The target is a bacterial CENP-V/GFA domain-containing protein: MTNKKKTQEQAVKEASAINLEGGCLCGALRYSVSAMPFDADHCHCRICQKSTGAVVGSWMDFLIEQISWLCGKPSEYASSDTTRRGFCSNCGTSISFRDTKHPKYYTLSIASLDESHLVPVKYHIHTSSQISWLCIKDDTPKYPGSRR

The starting nanobody, numbered sequentially like the target: EVQLVESGGGVVQPGGSLRLSCAASGFTFENYVMSWVRQAPGKGPEWVSSILTGNDITLYADSVKGRFTISRDNSKNTLYLQMNSLRPEDTALYYCARDDPGSRRGTDKGYLDHSSQGTLVTVSS

This is the structural model for those sequences.
Amino acid sequence: MTNKKKTQEQAVKEASAINLEGGCLCGALRYSVSAMPFDADHCHCRICQKSTGAVVGSWMDFLIEQISWLCGKPSEYASSDTTRRGFCSNCGTSISFRDTKHPKYYTLSIASLDESHLVPVKYHIHTSSQISWLCIKDDTPKYPGSRR
Amino acid sequence: EVQLVESGGGVVQPGGSLRLSCAASGFTFENYVMSWVRQAPGKGPEWVSSILTGNDITLYADSVKGRFTISRDNSKNTLYLQMNSLRPEDTALYYCARDDPGSRRGTDKGYLDHSSQGTLVTVSS
């Protein structure tokens, strides 16, 4: 059977679909997301700094059904009774966050996207622990703790 | 200060309808996931429905799918819940809540960061 040609209508529908991909450094973890994140932030909390090994964690939030793991699944560290921080056990990339009390949400590192520039950050949280020499020039709201 | 004030509760017969409203102030309403939660007498809170930030995606508990419709009007900072085909088991205190997944990363708080006081819905039977 030869490949059937797409109709013009089918091609237009597929071109309008969201499908972003990302993963860890070594490729053992790969994902796709079927929508833009409904939220995205820079988190300056000490937990994000230590768990990622970066001066700020940059995160994007999804509904869990919007995420498909194409290769592998993250190993997880229980950073509290209810929080799980996912990483690649082969290369160490910090890639995900979830709260077991809120199983409908799933968080991915913006930096793990193949095209990270496609996700604009909307605000900063926990700036009370922001490193004093770090300057991020943007016009987004900044919150010393969680958003009010 | 963040304020959520709900209205529209009352007594209705089985099969009837009610529309709840939740007026929000003190924050940029369109930037937050908004939810309805209910609590029946003597029971814990039950998530009913959520509507996501900046898009039309809505979520419902299985117990209310097809009967309840969540919506928001970002120009009026108001969240709505249209409740149709009401049943006696829908009797509960209904409250709206602001949901902020980002808040979880730096805290051990629960999923709802602010909630209203609630409005009583009684389905008589």
């Amino acid at each position: 059977m030869t490949n059937k040609k797409k109709t013009q209508e089918q091609a237009v529908k597929e071109a309008s679909a969201i499908n972003l991909e990302g993963g860890c450094l070594c490729g053992a973890l790969r994902y796709s997301v079927s929508a833009m994140p409904f939220d995205a932030d820079h988190c300056h909390c000490r937990i994000c700094q230590k768990s990622t090994g970066a001066v700020v964690g940059s995160w994007m939030d999804f509904l869990i059904e919007q995420i498909s793991w194409l290769c592998g699944k993250p190993s997880e560290y229980a950073s509290s009774d209810t929080t799980r921080r996912g990483f690649c056990s082969n290369c160490g990339t910090s890639i995900s966050f979830r709260d077991t009390k809120h199983p409908k949400y799933y968080t991915l590192s913006i930096a793990s996207l193949d095209e990270s520039h496609l996700v604009p950050v909307k605000y900063h949280i926990h700036t009370s622990s922001q490193i004093s020499w770090l300057c991020i020039k943007d016009d987004t709201p900044k919150y010393p703790g969680s958003r009010r | 200060e963040v304020q959520l004030v709900e209205s529209g509760g009352g007594v209705v017969q089985p099969g009837g309808s009610l529309r709840l409203s939740c007026a929000a102030s003190g924050f940029t309403f369109e930037n937050y996931v908004m939810s309805w939660v209910r609590q029946a007498p003597g029971k814990g809170p039950e998530w009913v429905s959520s509507i996501l930030t900046g898009n039309d995606i809505t979520l419902y508990a299985d117990s209310v799918k097809g009967r309840f419709t969540i919506s928001r009007d970002n120009s009026k900072n108001t969240l709505y819940l249209q409740m149709n085909s009401l049943r006696p088991e829908d009797t509960a205190l209904y409250y709206c809540a602001r949901d902020d997944p980002g808040s979880r990363r730096g805290t051990d708080k629960g999923y709802l960061d602010h909630s209203s006081q609630g409005t009583l819905v009684t389905v008589s039977s």

All structures and binding outcomes here are computed, not measured.

Problem: Binder R104 rests against target F97, D99 and H102. Can the R104L variant out-bind the starting sequence?

Solution: No, it is predicted to fall short, and no reliable binding pose emerges. Leucine probably lacks the reach and positive charge that suit the target's acidic D99.

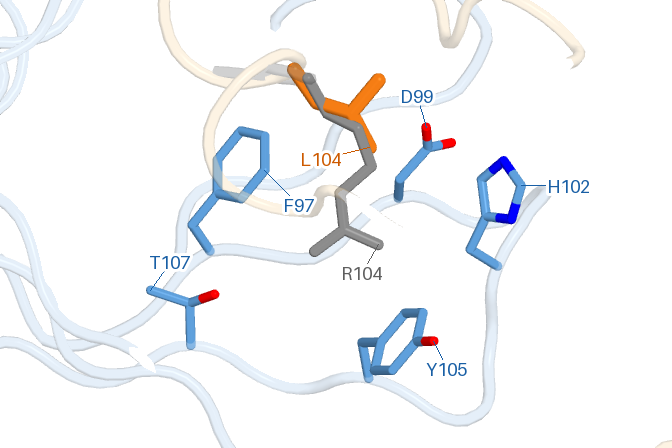
R104L, with the old side chain gray, the new one orange, and target residues including F97, D99 and H102 blue. Dashes in these pictures mark polar contacts in a single prediction; some don't hold up in repeat predictions, and the text doesn't count them.

Problem: Binder Y32 lies against target R147. How does Y32F affect binding?

Solution: Favourably: predicted binding improves, and this becomes the parent sequence for further variants. F32 still meets target R147, suggesting that the ring does the work and the hydroxyl is dispensable.

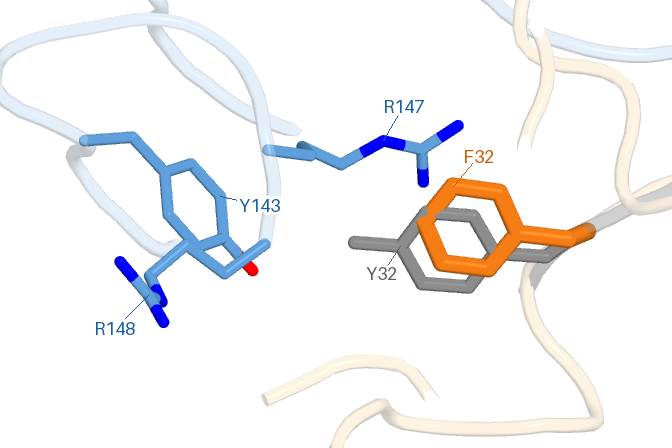
Y32F beside target Y143, R147 and R148.

Problem: Binder N31 now only grazes target D39 and R147, while G110 brushes target T82. Is N31G+G110S worth making?

Solution: Probably, yes. A gain is predicted, and both replacements are kept. G31 makes a backbone hydrogen bond to target R147, while S110 sits against target T82 and K101 and hydrogen-bonds to target D99.

Elsewhere, binder D108 gains a hydrogen bond to target T83 and binder L112 meets target H102, though binder R104 leaves target F97. The added hydrogen bonds may explain the gain, but neither replacement can take sole credit.

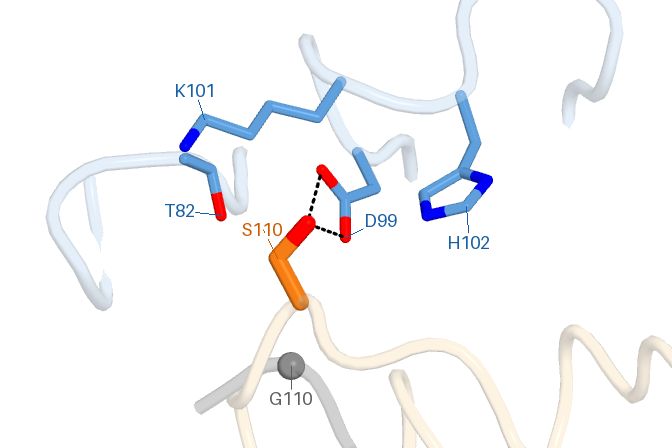
G110S among target T82, D99, K101 and H102.

Problem: Binder G31 bonds to target R147 through the backbone. Binder D108 touches target I47, hydrogen-bonds to S79, S80 and T83, and forms a salt bridge with R85. Can G31E+D108G beat the parent sequence?

Solution: No, it falls far short in the prediction. E31 keeps its bond, but G108 retains only the backbone bond to target S80, and binder R105 loses its packing against target T107. Removing the aspartate's polar network is the likeliest cause.

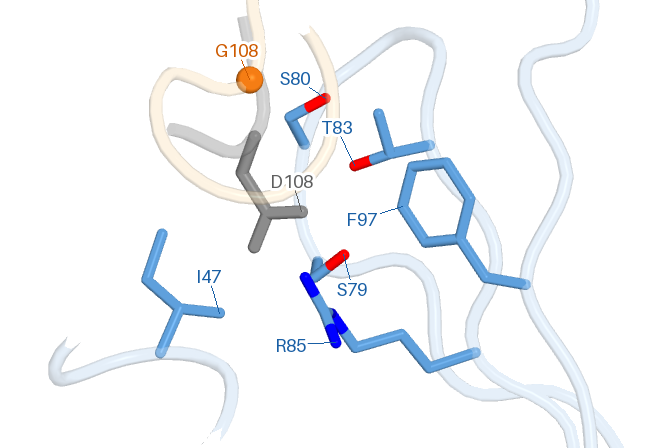
D108G near target I47, S79, S80, T83 and R85.

Problem: Binder P101 nestles against target F38, D61 and Y105, while K109 hardly reaches target D99. What does P101I+K109D do to binding?

Solution: Predicted binding suffers. I101 keeps the same partners, but D109 has no stable contact. Binder S110 loses target T82 and D99, and binder L112 loses target H102. The charge reversal near an acidic target residue may unsettle this stretch of loop.

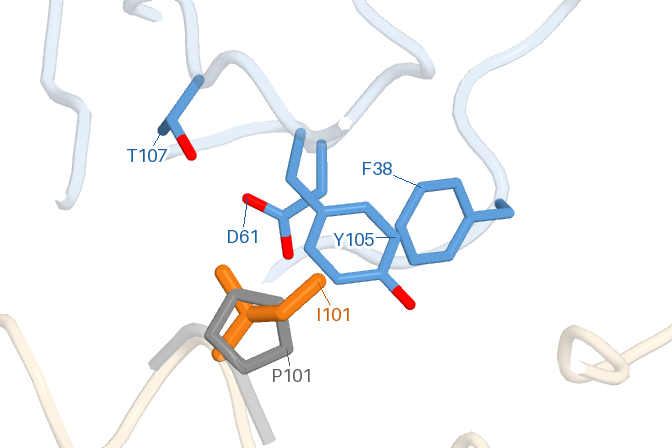
P101I beside target F38, D61 and Y105.

Problem: Binder T53 makes only light contact with target F38. Is T53W worth it?

Solution: Probably not; binding is predicted to fall sharply. W53 actually adds packing against target F38 and D39, so the contacts do not explain the loss.

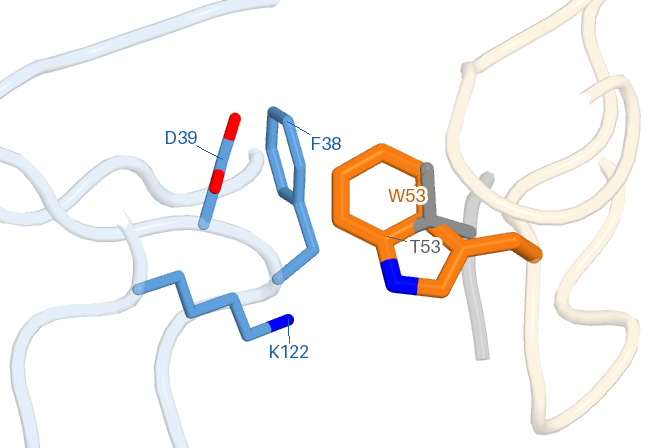
T53W near target F38, D39 and K122.

Problem: Binder S50 skims target K104 and Y105, and T53 skims target F38. Can S50D+T53F out-bind the parent sequence?

Solution: No, the prediction is a tie, so the parent sequence stays. D50 forms a salt bridge with target K104 and a hydrogen bond to target Y105, while F53 leans on target F38 and D39.

Some packing is gained elsewhere too, but binder V33, R98 and D99 lose interactions with target F38, R147 and Y105, respectively. The gains and losses may cancel.

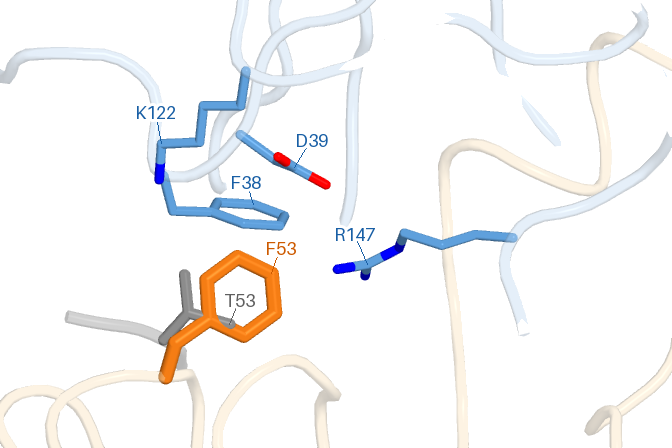
T53F with target F38, D39, K122 and R147.

Problem: Binder G31 has its backbone bond to target R147, and L52 sits against target F38 and L63. What is the effect of G31Y+L52E?

Solution: Very unfavourable: modelled binding drops steeply. The nanobody adopts a different pose, with Y31 against target R46, I47 and K50, and E52 touching target G145 and hydrogen-bonding to target H126. A charge probably suits leucine's former hydrophobic site poorly, though tyrosine may contribute.

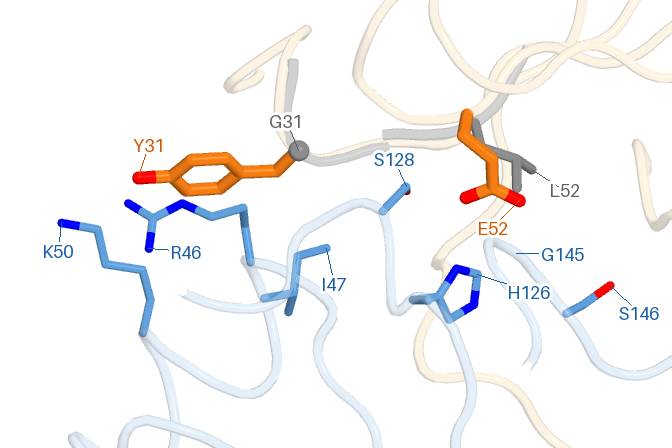
G31Y+L52E, with the old binder overlaid on the new pose, near target R46, I47, K50, H126 and G145.

Problem: Binder S50 lies at the fringe of target K104 and Y105, and I57 at the fringe of target L63 and Q66. Is S50K+I57V worthwhile?

Solution: Probably not; a large loss is predicted, with no convincing pose. Repulsion between the new lysine and target K104 is one possible reason.

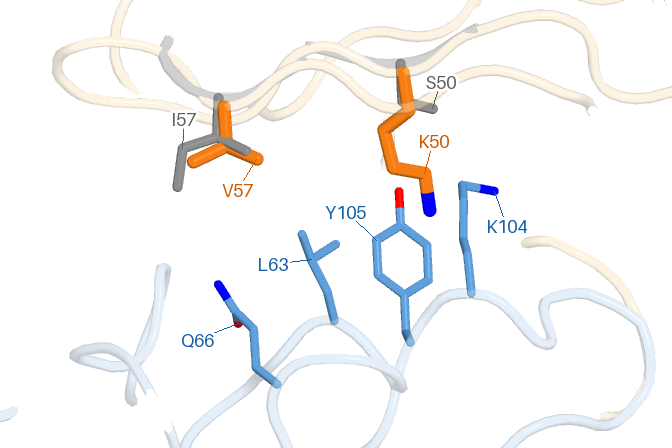
S50K+I57V overlaid on the earlier pose, beside target L63, Q66, K104 and Y105.

Problem: Binder R98 hydrogen-bonds to the backbone of target R147. Can R98G improve on the parent sequence?

Solution: No, its predicted binding is far weaker. G98 holds no steady contact and the pose shifts. Binder D113 gains a hydrogen bond to target H102, but binder F32, W47 and S110 come away from target R147, K104 and T82, respectively. The arginine seems to position much of the interface.

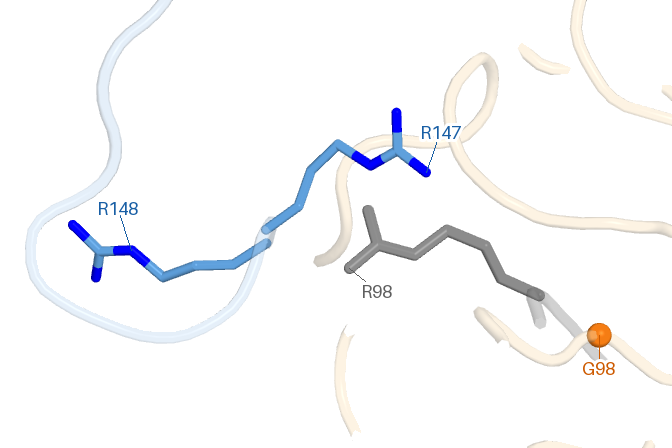
R98G beside target R147 and R148.

Problem: Binder S50 brushes target K104 and Y105, while L52 presses against target F38 and L63. How does S50Q+L52Y change binding?

Solution: Computed binding suffers badly, and the pose is uncertain. Both side chains grow, so crowding is a plausible cause.

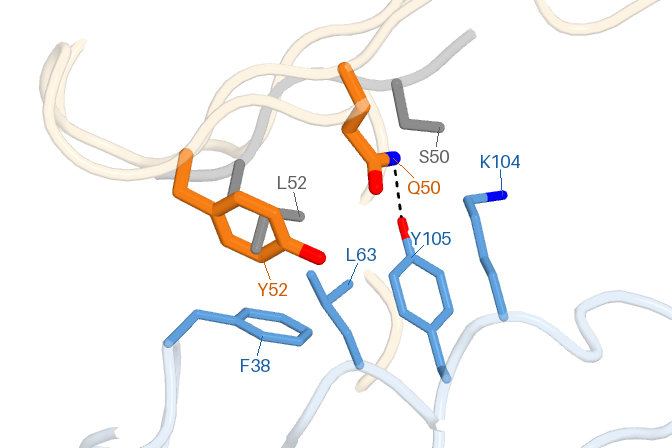
S50Q+L52Y near target F38, L63, K104 and Y105.

Problem: Binder S35 scarcely meets target Y105, and P101 rests on target F38, D61 and Y105. Is S35V+P101I worth a try?

Solution: Probably, yes. Binding is predicted to improve, and this becomes the parent sequence. Both positions keep their partners, while binder S103 gains a hydrogen bond to target S146 and binder R104 loses one to target H102.

The hydrophobic replacements may fit better beside the target's aromatic rings, though the contacts offer no clear explanation. P101I also appears in the weaker K109D variant, so the accompanying replacement matters.

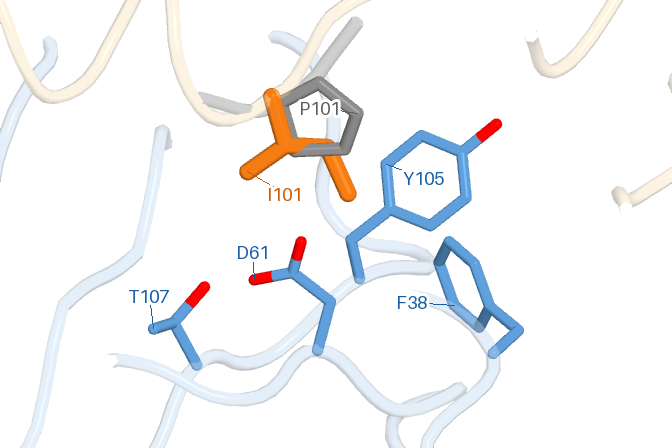
P101I among target F38, D61, Y105 and T107.

Problem: Binder D99 touches and hydrogen-bonds to target Y105, and G102 grazes target D41 and I125. Can D99M+G102Y out-bind the parent sequence?

Solution: No, it is predicted to fall far behind, without a dependable pose. Methionine is a poor substitute for aspartate in a hydrogen bond, and tyrosine may not fit where glycine does.

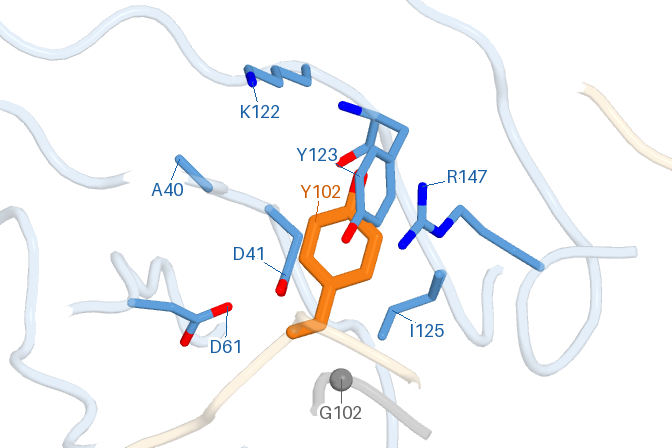
G102Y overlaid on the earlier pose, near target D41, D61, Y123 and I125.

Problem: Binder L52 contacts target F38 and L63, while G102 just reaches target D41 and I125. What effect does L52F+G102M have?

Solution: A strongly unfavourable one on predicted binding, with no clear pose. Added bulk is again the suspect, at either position or both.

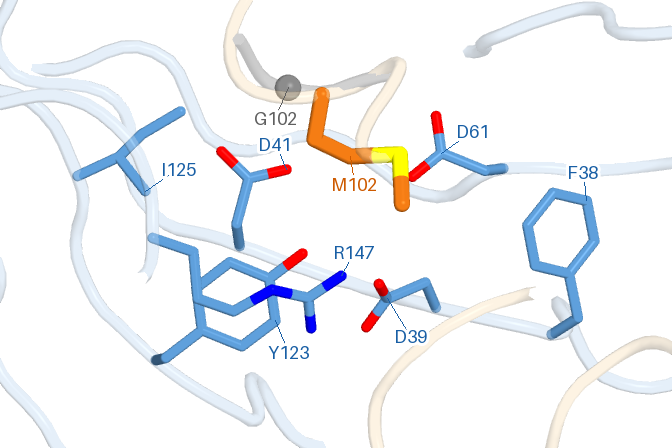
G102M beside target F38, D41, Y123 and I125.

Problem: Binder F32 lies against target R147. Binder R104 forms a salt bridge with target D99 and touches target H102. Is F32V+R104H worth making?

Solution: Probably not; binding is expected to fall steeply, and no trustworthy pose appears. Valine removes the aromatic ring, and the shorter, mostly neutral histidine probably cannot maintain the salt bridge.

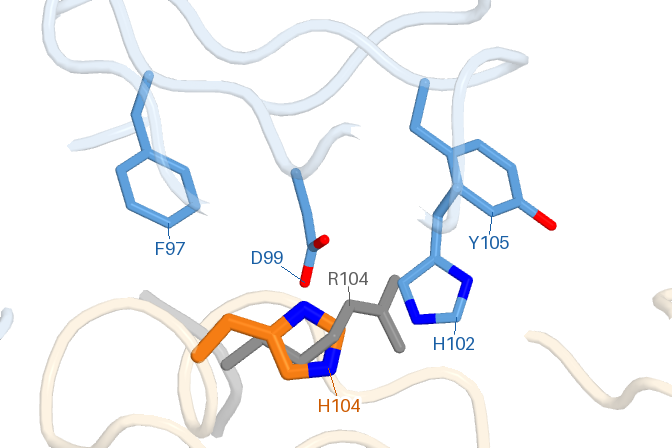
R104H near target F97, D99, H102 and Y105.

Problem: Binder S50 lightly contacts target K104 and Y105, and D100 forms a salt bridge with target R147. Can S50D+D100M beat the parent sequence?

Solution: No, it is modelled as much weaker, with an unresolved pose. Since S50D is tolerated alongside T53F, suspicion falls on the loss of D100's charge.

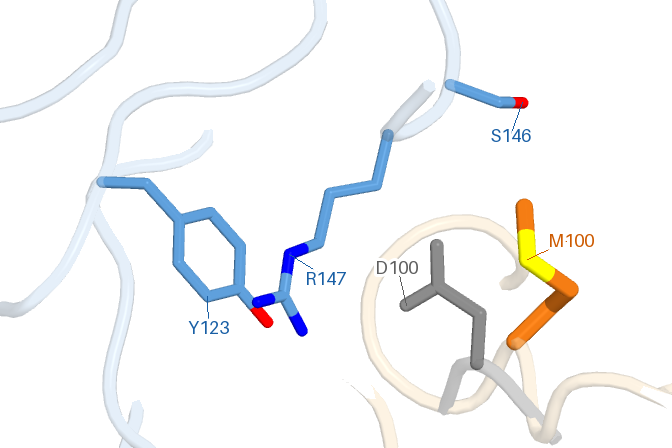
D100M beside target Y123, S146 and R147.

The best design carries N31G+Y32F+S35V+P101I+G110S. It is predicted to bind far better than the start, with moderate confidence in the modelled interface.

Its sequence is: EVQLVESGGGVVQPGGSLRLSCAASGFTFEGFVMVWVRQAPGKGPEWVSSILTGNDITLYADSVKGRFTISRDNSKNTLYLQMNSLRPEDTALYYCARDDIGSRRGTDKSYLDHSSQGTLVTVSS

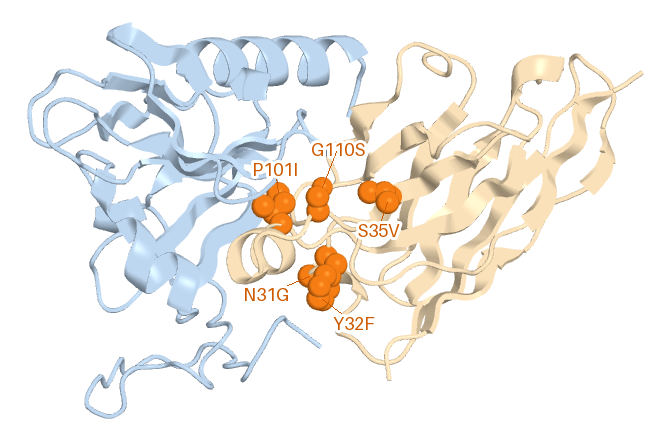
The final complex, with the target pale blue, the binder pale orange and the replaced side chains as orange spheres.

Against this target, the predictions favour a long binder loop with well-matched charges. Binder D100 and D108 pair with target R147 and R85, binder R104 with target D99, and binder R105 with target D41 and D61. Hydrogen bonds support these pairs, running from binder G31 and R98 to target R147, binder D99 to target Y105, and binder S110 to target D99.

They also favour an aromatic ring at binder position 32 and modest hydrophobic side chains (binder V33, V35, L52, L59 and I101) around target F38, L63 and Y105. They argue against removing binder R98 or putting tryptophan at 53. With less certainty, because the replacements come in pairs, they discourage stripping the loop's charges, adding charge or bulk at 52, placing lysine at 50 and enlarging G102.